# Tuning a minibinder against aminoglycoside 6'-N-acetyltransferase I

The target is bacterial aminoglycoside 6'-N-acetyltransferase I: MGIEIKVLQRDDESILTNVAEEVFDNPIDADLTREFLEDSRHHIAVVIDDGLVVGFASGVHYIHPDKGPELWINEVALAPTHRHRGLGKAVLRALLEVGRAQNCTVAWVLTYRNNVSAMALYSSAGGVEGADDSGADSTMLGYSFALEDGSKSGSQ

The starting minibinder has 77 residues: MSDAEKKEEVMREVRRRFRGSAIMIMGLIVLEILRRYGDEALNALAGVEVDGEVFTPEIIESMARFLRGRVERYVKR

The two are predicted to dock like this:
Amino acid sequence: MGIEIKVLQRDDESILTNVAEEVFDNPIDADLTREFLEDSRHHIAVVIDDGLVVGFASGVHYIHPDKGPELWINEVALAPTHRHRGLGKAVLRALLEVGRAQNCTVAWVLTYRNNVSAMALYSSAGGVEGADDSGADSTMLGYSFALEDGSKSGSQ
Amino acid sequence: MSDAEKKEEVMREVRRRFRGSAIMIMGLIVLEILRRYGDEALNALAGVEVDGEVFTPEIIESMARFLRGRVERYVKR
């Protein structure tokens, strides 16, 4: 299998020069890529198929003087040709491991309630949905991922 | 400091420090307002646009409901 999942480091700028259609919303900008990868708080894991980036998960760990860091998940995206193959869950898990390495105790993400595929992904990856009593289709949902002591089990 | 001034301070700071989707940036703004100033200041967000997404009352309330739990876990007045 030629598919690899890789957490990008600051010397990995060239990896984002070969990206499939419909993975990122806009063309990759070299200067923004450098800024992103050089910032110790911003993180991205990618799905690479034979040198081509076909998906990613990105986020930022939040820091504050009086509390431990939390990972704020930005987005998980896959090229249409690579959806429904478990790759979204795999690349999200790689990002969650970055959060664990940064001593984050929790990760969280917001999505629209009508984004069924995102909801299914986050739930399948072990995210816990927050309570919401406001309304059906105009409401944001939050998912939380516990990052403490999850590695021993392998089943959680 | 007025609620409008609190909102502008937080929005400016979040947008300088973070890169992400409109939803993530909006969530960070709500979180920081809740942390610093509490629920009362959230009303200043109504109608504000972030990268094509708009803070409707429903979005503000649903984000705040979720994110309030994050604030309470780590910060009590």

The site centers on target strands that expose hydrophobic and aromatic side chains, including V60, Y62, W72, W108 and L110, alongside charged R41 and E70. Every structure and binding effect here comes from computation, not experiment. Each candidate is made from, and compared with, the best design so far: the incumbent.

## 1. R17S and L31R

R17S with L31R is a predicted gain for binding. In binder helix 2, R31 keeps leucine's packing against target W72 and adds W108, a salt bridge to E70 and a hydrogen bond to H64. Arginine's long stem and charged tip suit this mixed surface. R17S removes a positive charge near target R41, so either mutation could help. Both carry forward.

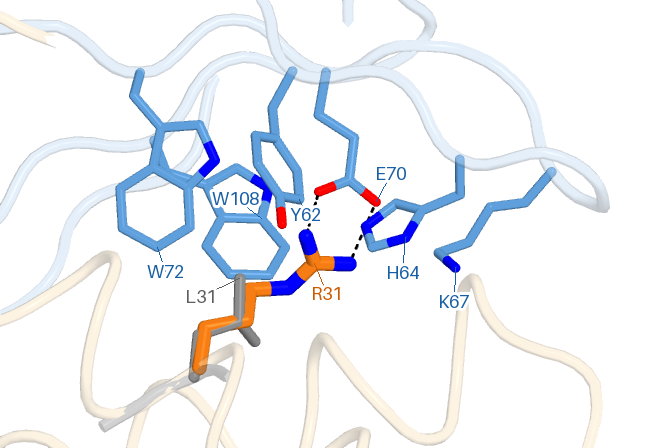
Binder L31R near target H64, E70, W72 and W108, with the old side chain gray, the new one orange and target residues blue. Here and below, any dashes link polar atoms that lie close in one sampled model; the discussion ignores those that don't recur across predictions.

## 2. F18Y and I59E

Assuming the binder acquires F18Y and I59E, the complex is expected to be far less stable. The incumbent's loop residue F18 rests on target R41, V60 and Y62, and its I59 on target Y112. Both positions become more polar, but no reliable pose emerges to explain the loss.

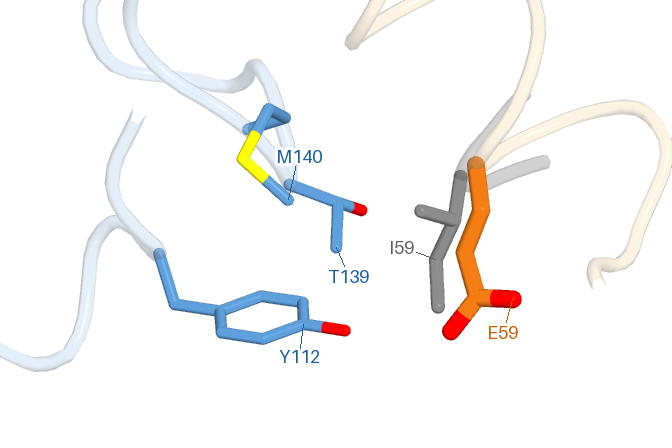
Binder I59E, overlaid on the earlier pose, near target Y112, T139 and M140.

## 3. F18L and F66Y

Note on F18L with F66Y: predicted binding goes down. The smaller L18 no longer reaches target R41. In binder helix 4, Y66 hydrogen-bonds to target R113 and the M140 backbone but leaves W108 and L110. The new bonds may not repay the lost packing.

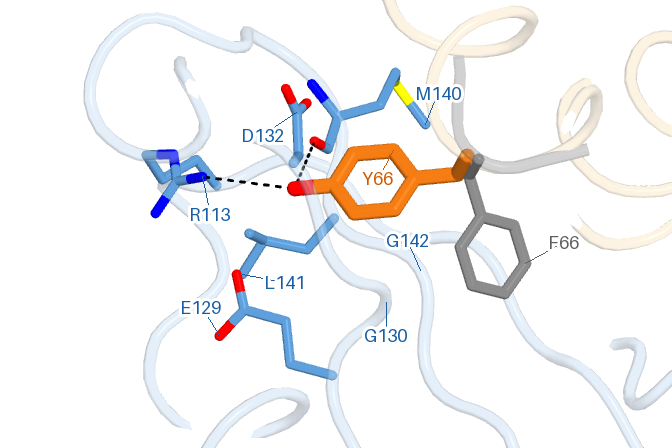
Binder F66Y among target R113, G130, M140 and G142.

## 4. R70K and V75I

R70K with V75I is a large predicted loss for binding. Binder R70 lies against target W108 and hydrogen-bonds to S144, while binder V75 touches target K67. Both swaps look conservative, yet the candidate cannot be placed with confidence, leaving the cause open.

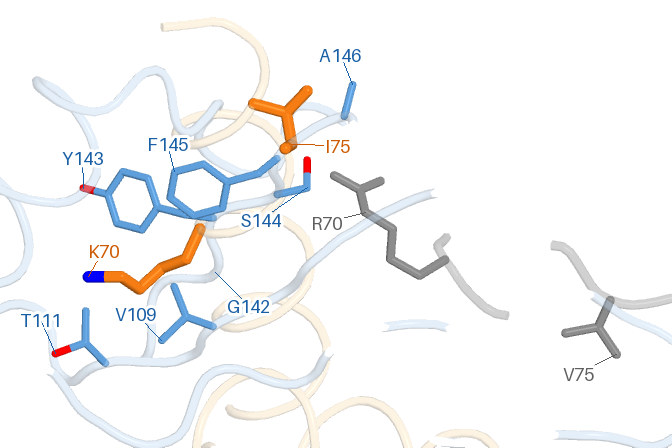
Binder R70K and V75I, overlaid on the earlier pose, with target Y143, S144 and F145.

## 5. E32D and E58D

With E32D and E58D, the complex is expected to be less stable. The shorter D32 keeps its hydrogen bond to target Y62 but stops packing against it, and D58 gives up a glancing contact with target T139. Reduced reach may be the cost, though contacts with target R41, H64 and Y112 also slip elsewhere.

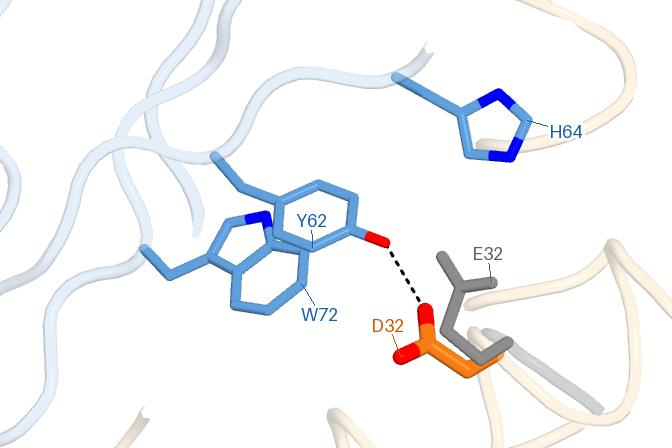
Binder E32D beside target Y62, H64 and W72.

## 6. F18Y, R35H, I59E and K76R

Note on F18Y, R35H, I59E and K76R: predicted binding goes up sharply. Y18 retains phenylalanine's packing and adds a hydrogen bond to target R41. H35 stays against target H64, touches K67 and hydrogen-bonds to D66 instead of H64. Binder position 59 shifts from target Y112 to M140.

Where K76 had no lasting contact, R76 meets target T105 and forms a backbone hydrogen bond with G68. Nearby, binder V71 and Y74 gain contacts with target W108 and T105, respectively.

Since F18Y and I59E lose by themselves in candidate 2, the reversal depends on R35H, K76R or both, perhaps through anchoring of the binder's tail. All four carry forward.

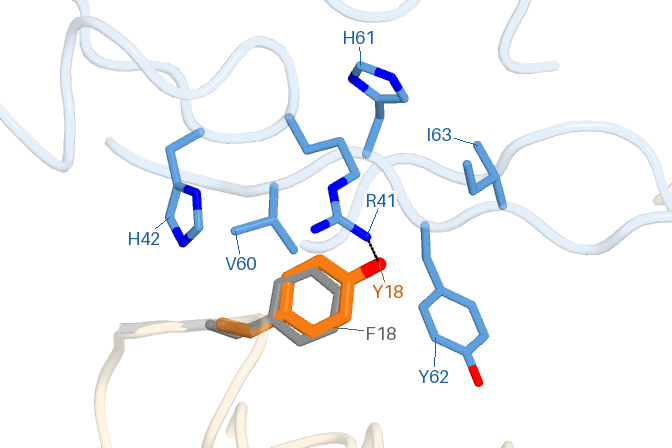
Binder F18Y beside target R41, V60 and Y62.

## 7. E53Y and F55L

E53Y with F55L is a large computed loss for binding, with no dependable pose. On binder strand 2, E53 both hydrogen-bonds to and leans on target Y112, which binder F55 only grazes. Losing the carboxylate partner for that tyrosine may matter.

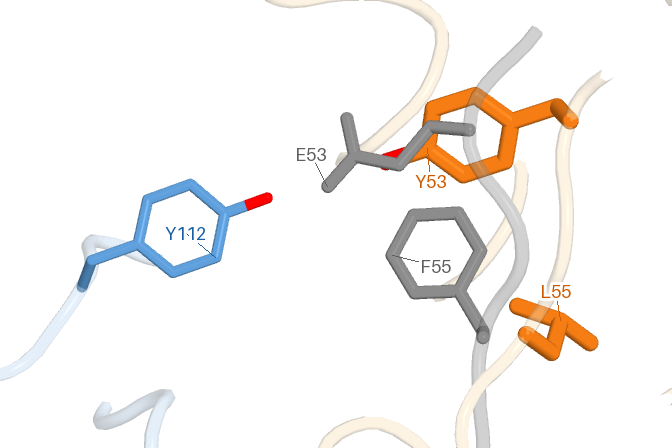
Binder E53Y and F55L beside target Y112.

## 8. Y18H, S62K, Y74Q and R76L

Assuming the binder takes on Y18H, S62K, Y74Q and R76L, the complex is predicted to be much less stable. The original residues hydrogen-bond to target R41, S138, T105 and G68, respectively, and both tyrosines supply packing. Without a trustworthy pose, the damage cannot be traced.

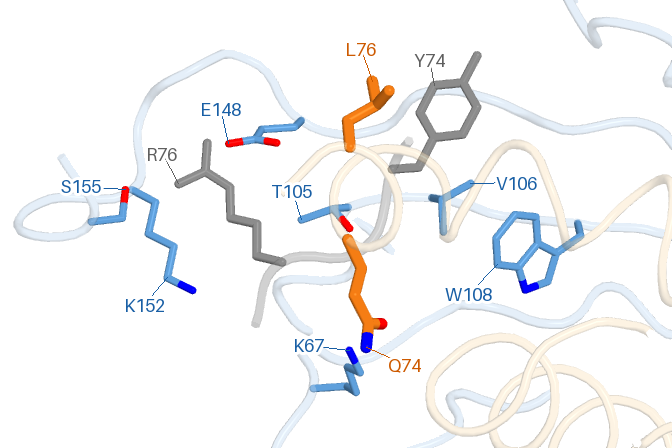
Binder Y74Q and R76L, overlaid on the earlier pose, near target T105, V106 and E148.

## 9. R19I, I23E, E58D and R65V

Note on R19I, I23E, E58D and R65V: modelled binding falls steeply, and placement is uncertain. R19I removes the charge that pairs with target E35, while I23E puts a charge where isoleucine meets target L110, Y112 and M140. Either seems a likelier cause than the changes at binder 58 and 65, which hardly contact the target.

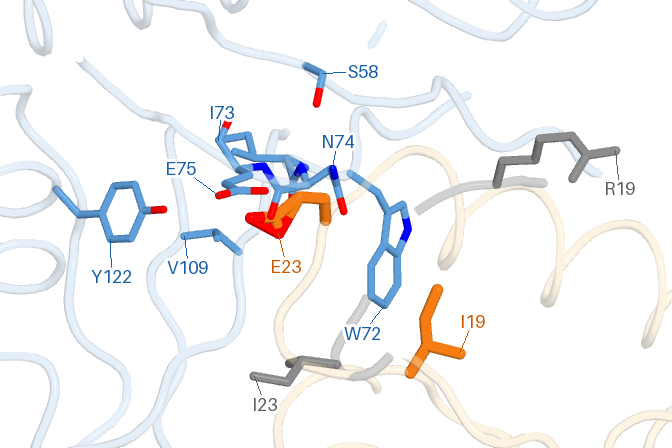
Binder R19I and I23E, overlaid on the earlier pose, with target W72, N74 and E75.

## 10. R19W and F66N

R19W with F66N is a heavy predicted loss for binding. No convincing pose results, so the reasons are inferred. Tryptophan cannot replace the salt bridge to target E35, and small, polar asparagine is a poor substitute for a ring spanning target W108, L110, G130, G142 and Y143.

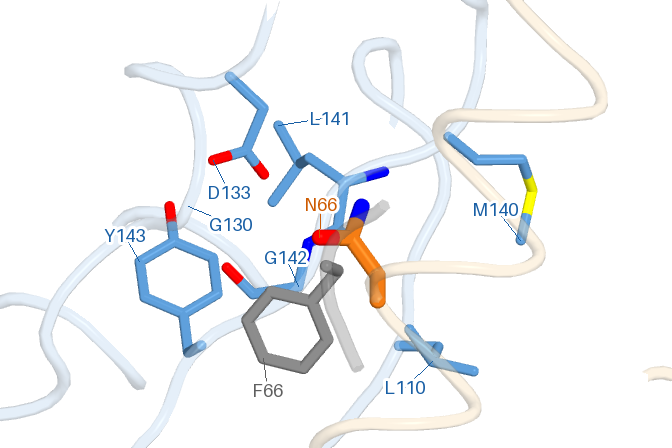
Binder F66N, overlaid on the earlier pose, near target L110, G130, G142 and Y143.

## 11. G27V and R76K

Given G27V and R76K, the complex is expected to be far less stable, and its geometry is unresolved. Binder G27 skims target W72 and L110, possibly leaving no room for valine. Returning position 76 to lysine may also release the tail from target G68 and T105.

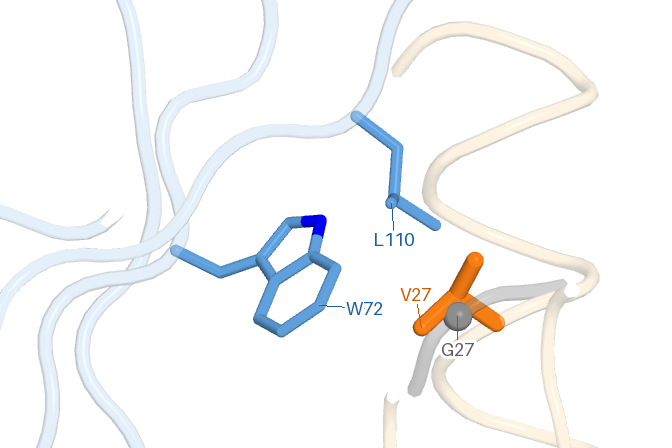
Binder G27V facing target W72 and L110.

## 12. R31K and R76K

Note on R31K with R76K: predicted binding drops sharply, with no credible pose. Binder R31 contacts target Y62, W72 and E70, while binder R76 holds target G68 and T105. Both charges survive, suggesting that arginine's reach or flat tip matters at one position or both.

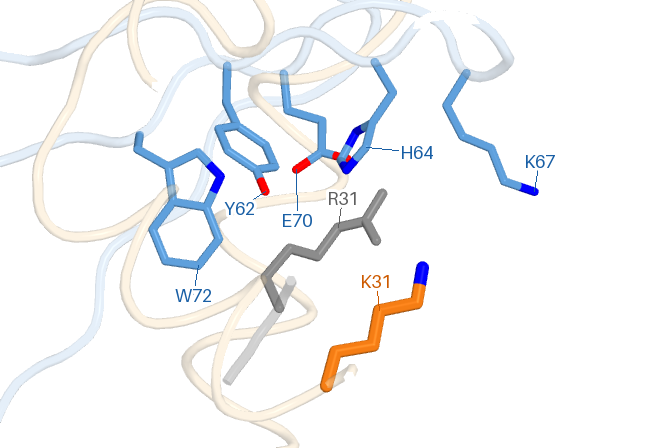
Binder R31K, overlaid on the earlier pose, near target Y62, E70 and W72.

## 13. R65I and V71K

R65I with V71K is a major predicted loss for binding. Binder position 65 stays marginal, brushing target D132 instead of D133 and S134. K71 abandons valine's packing on target W108, and binder R31 ends up near the like charge of target K67. Trading a hydrophobic contact for a charge is a plausible cause.

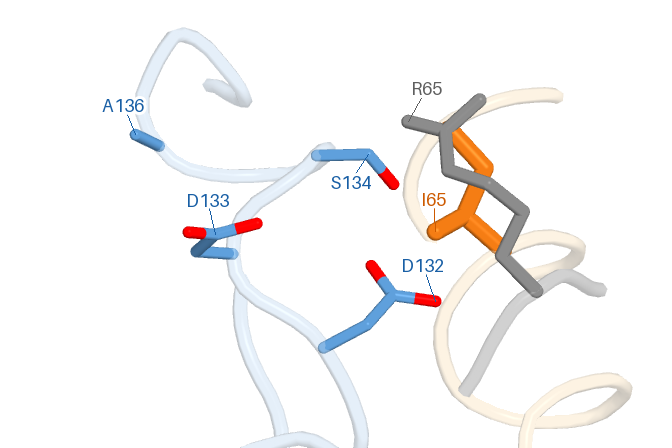
Binder R65I near target D132, D133 and S134.

## 14. R31K, E53L, V75W and R77H

If the binder acquires R31K, E53L, V75W and R77H, the modelled complex is much less stable. K31 keeps the salt bridge to target E70 but trades Y62 for W108. L53 loses the hydrogen bond to target Y112, echoing candidate 7. Bulky W75 gains target H64 and a backbone hydrogen bond to K67 but leaves G68 and W108, while binder position 77 loses its faint contacts. No single mutation can be blamed.

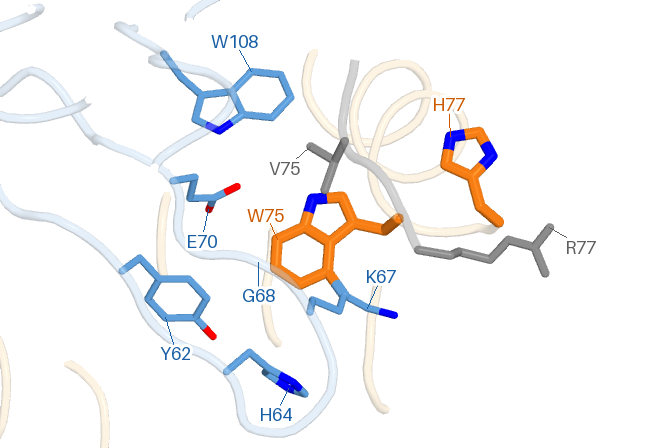
Binder V75W and R77H, with the old binder overlaid on the new pose, near target H64, K67 and E70.

## 15. D3Y and I23T

Note on D3Y with I23T: predicted binding goes up. Binder position 3 has no persistent target contact before or after. The smaller T23 keeps target L110 but lets go of Y112 and M140. The contacts do not explain the gain. Both mutations carry forward.

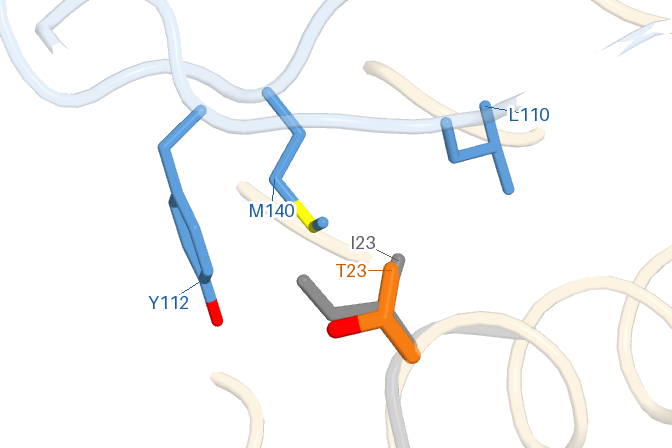
Binder I23T near target L110, Y112 and M140.

## 16. F66W and R70E

F66W with R70E is a predicted loss for binding. Both positions keep their packing and add hydrogen bonds, W66 to the backbone of target G142 and E70 to target S144. However, binder V71 loses target W108, and binder R76 loses target G68 and T105. Loosening the tail may outweigh the local gains.

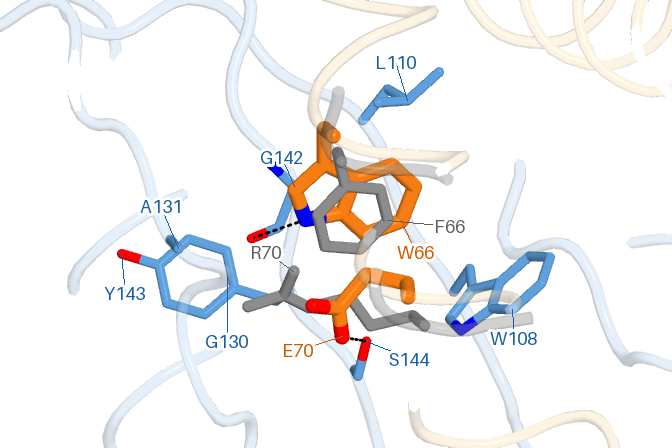
Binder F66W and R70E near target W108, G142 and S144.

## What this target wants

Candidate 15 is the overall best and is predicted to bind far better than the start. It carries D3Y, R17S, F18Y, I23T, L31R, R35H, I59E and K76R: MSYAEKKEEVMREVRRSYRGSATMIMGLIVREILHRYGDEALNALAGVEVDGEVFTPEEIESMARFLRGRVERYVRR

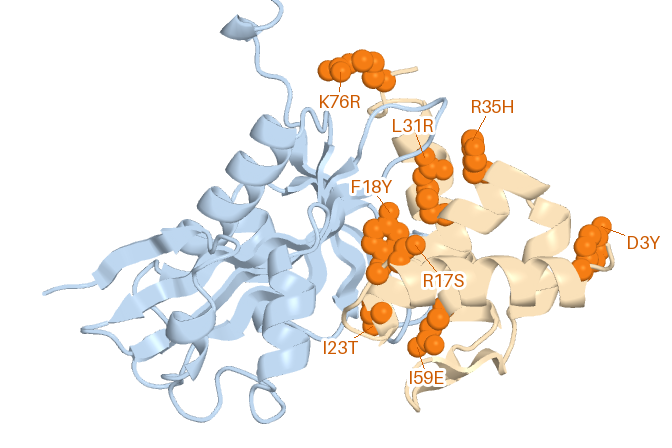
The final complex, with the target pale blue, the binder pale orange and side chains that differ from the start as orange spheres.

The predictions favor a hydrophobic center, with binder M24, L28, M63, F66, L67 and V71 covering the target around W72, W108 and L110. Around it they favor polar partners: binder Y18 for target R41, R19 for target E35, R31 for target E70, E32 for target Y62 and E53 for target Y112. The best design also has a small, uncharged residue at 23, histidine at 35 against target H64, and arginine at 76 securing the tail.

They disfavor charge at binder 23 or 71, bulk at 27 or 75, lysine in place of arginine at 31, 70 or 76, and replacing F66. These mutations all come in groups, so each preference is tentative. Context matters too: Y18 and E59 are favored here only in the company of H35 and R76.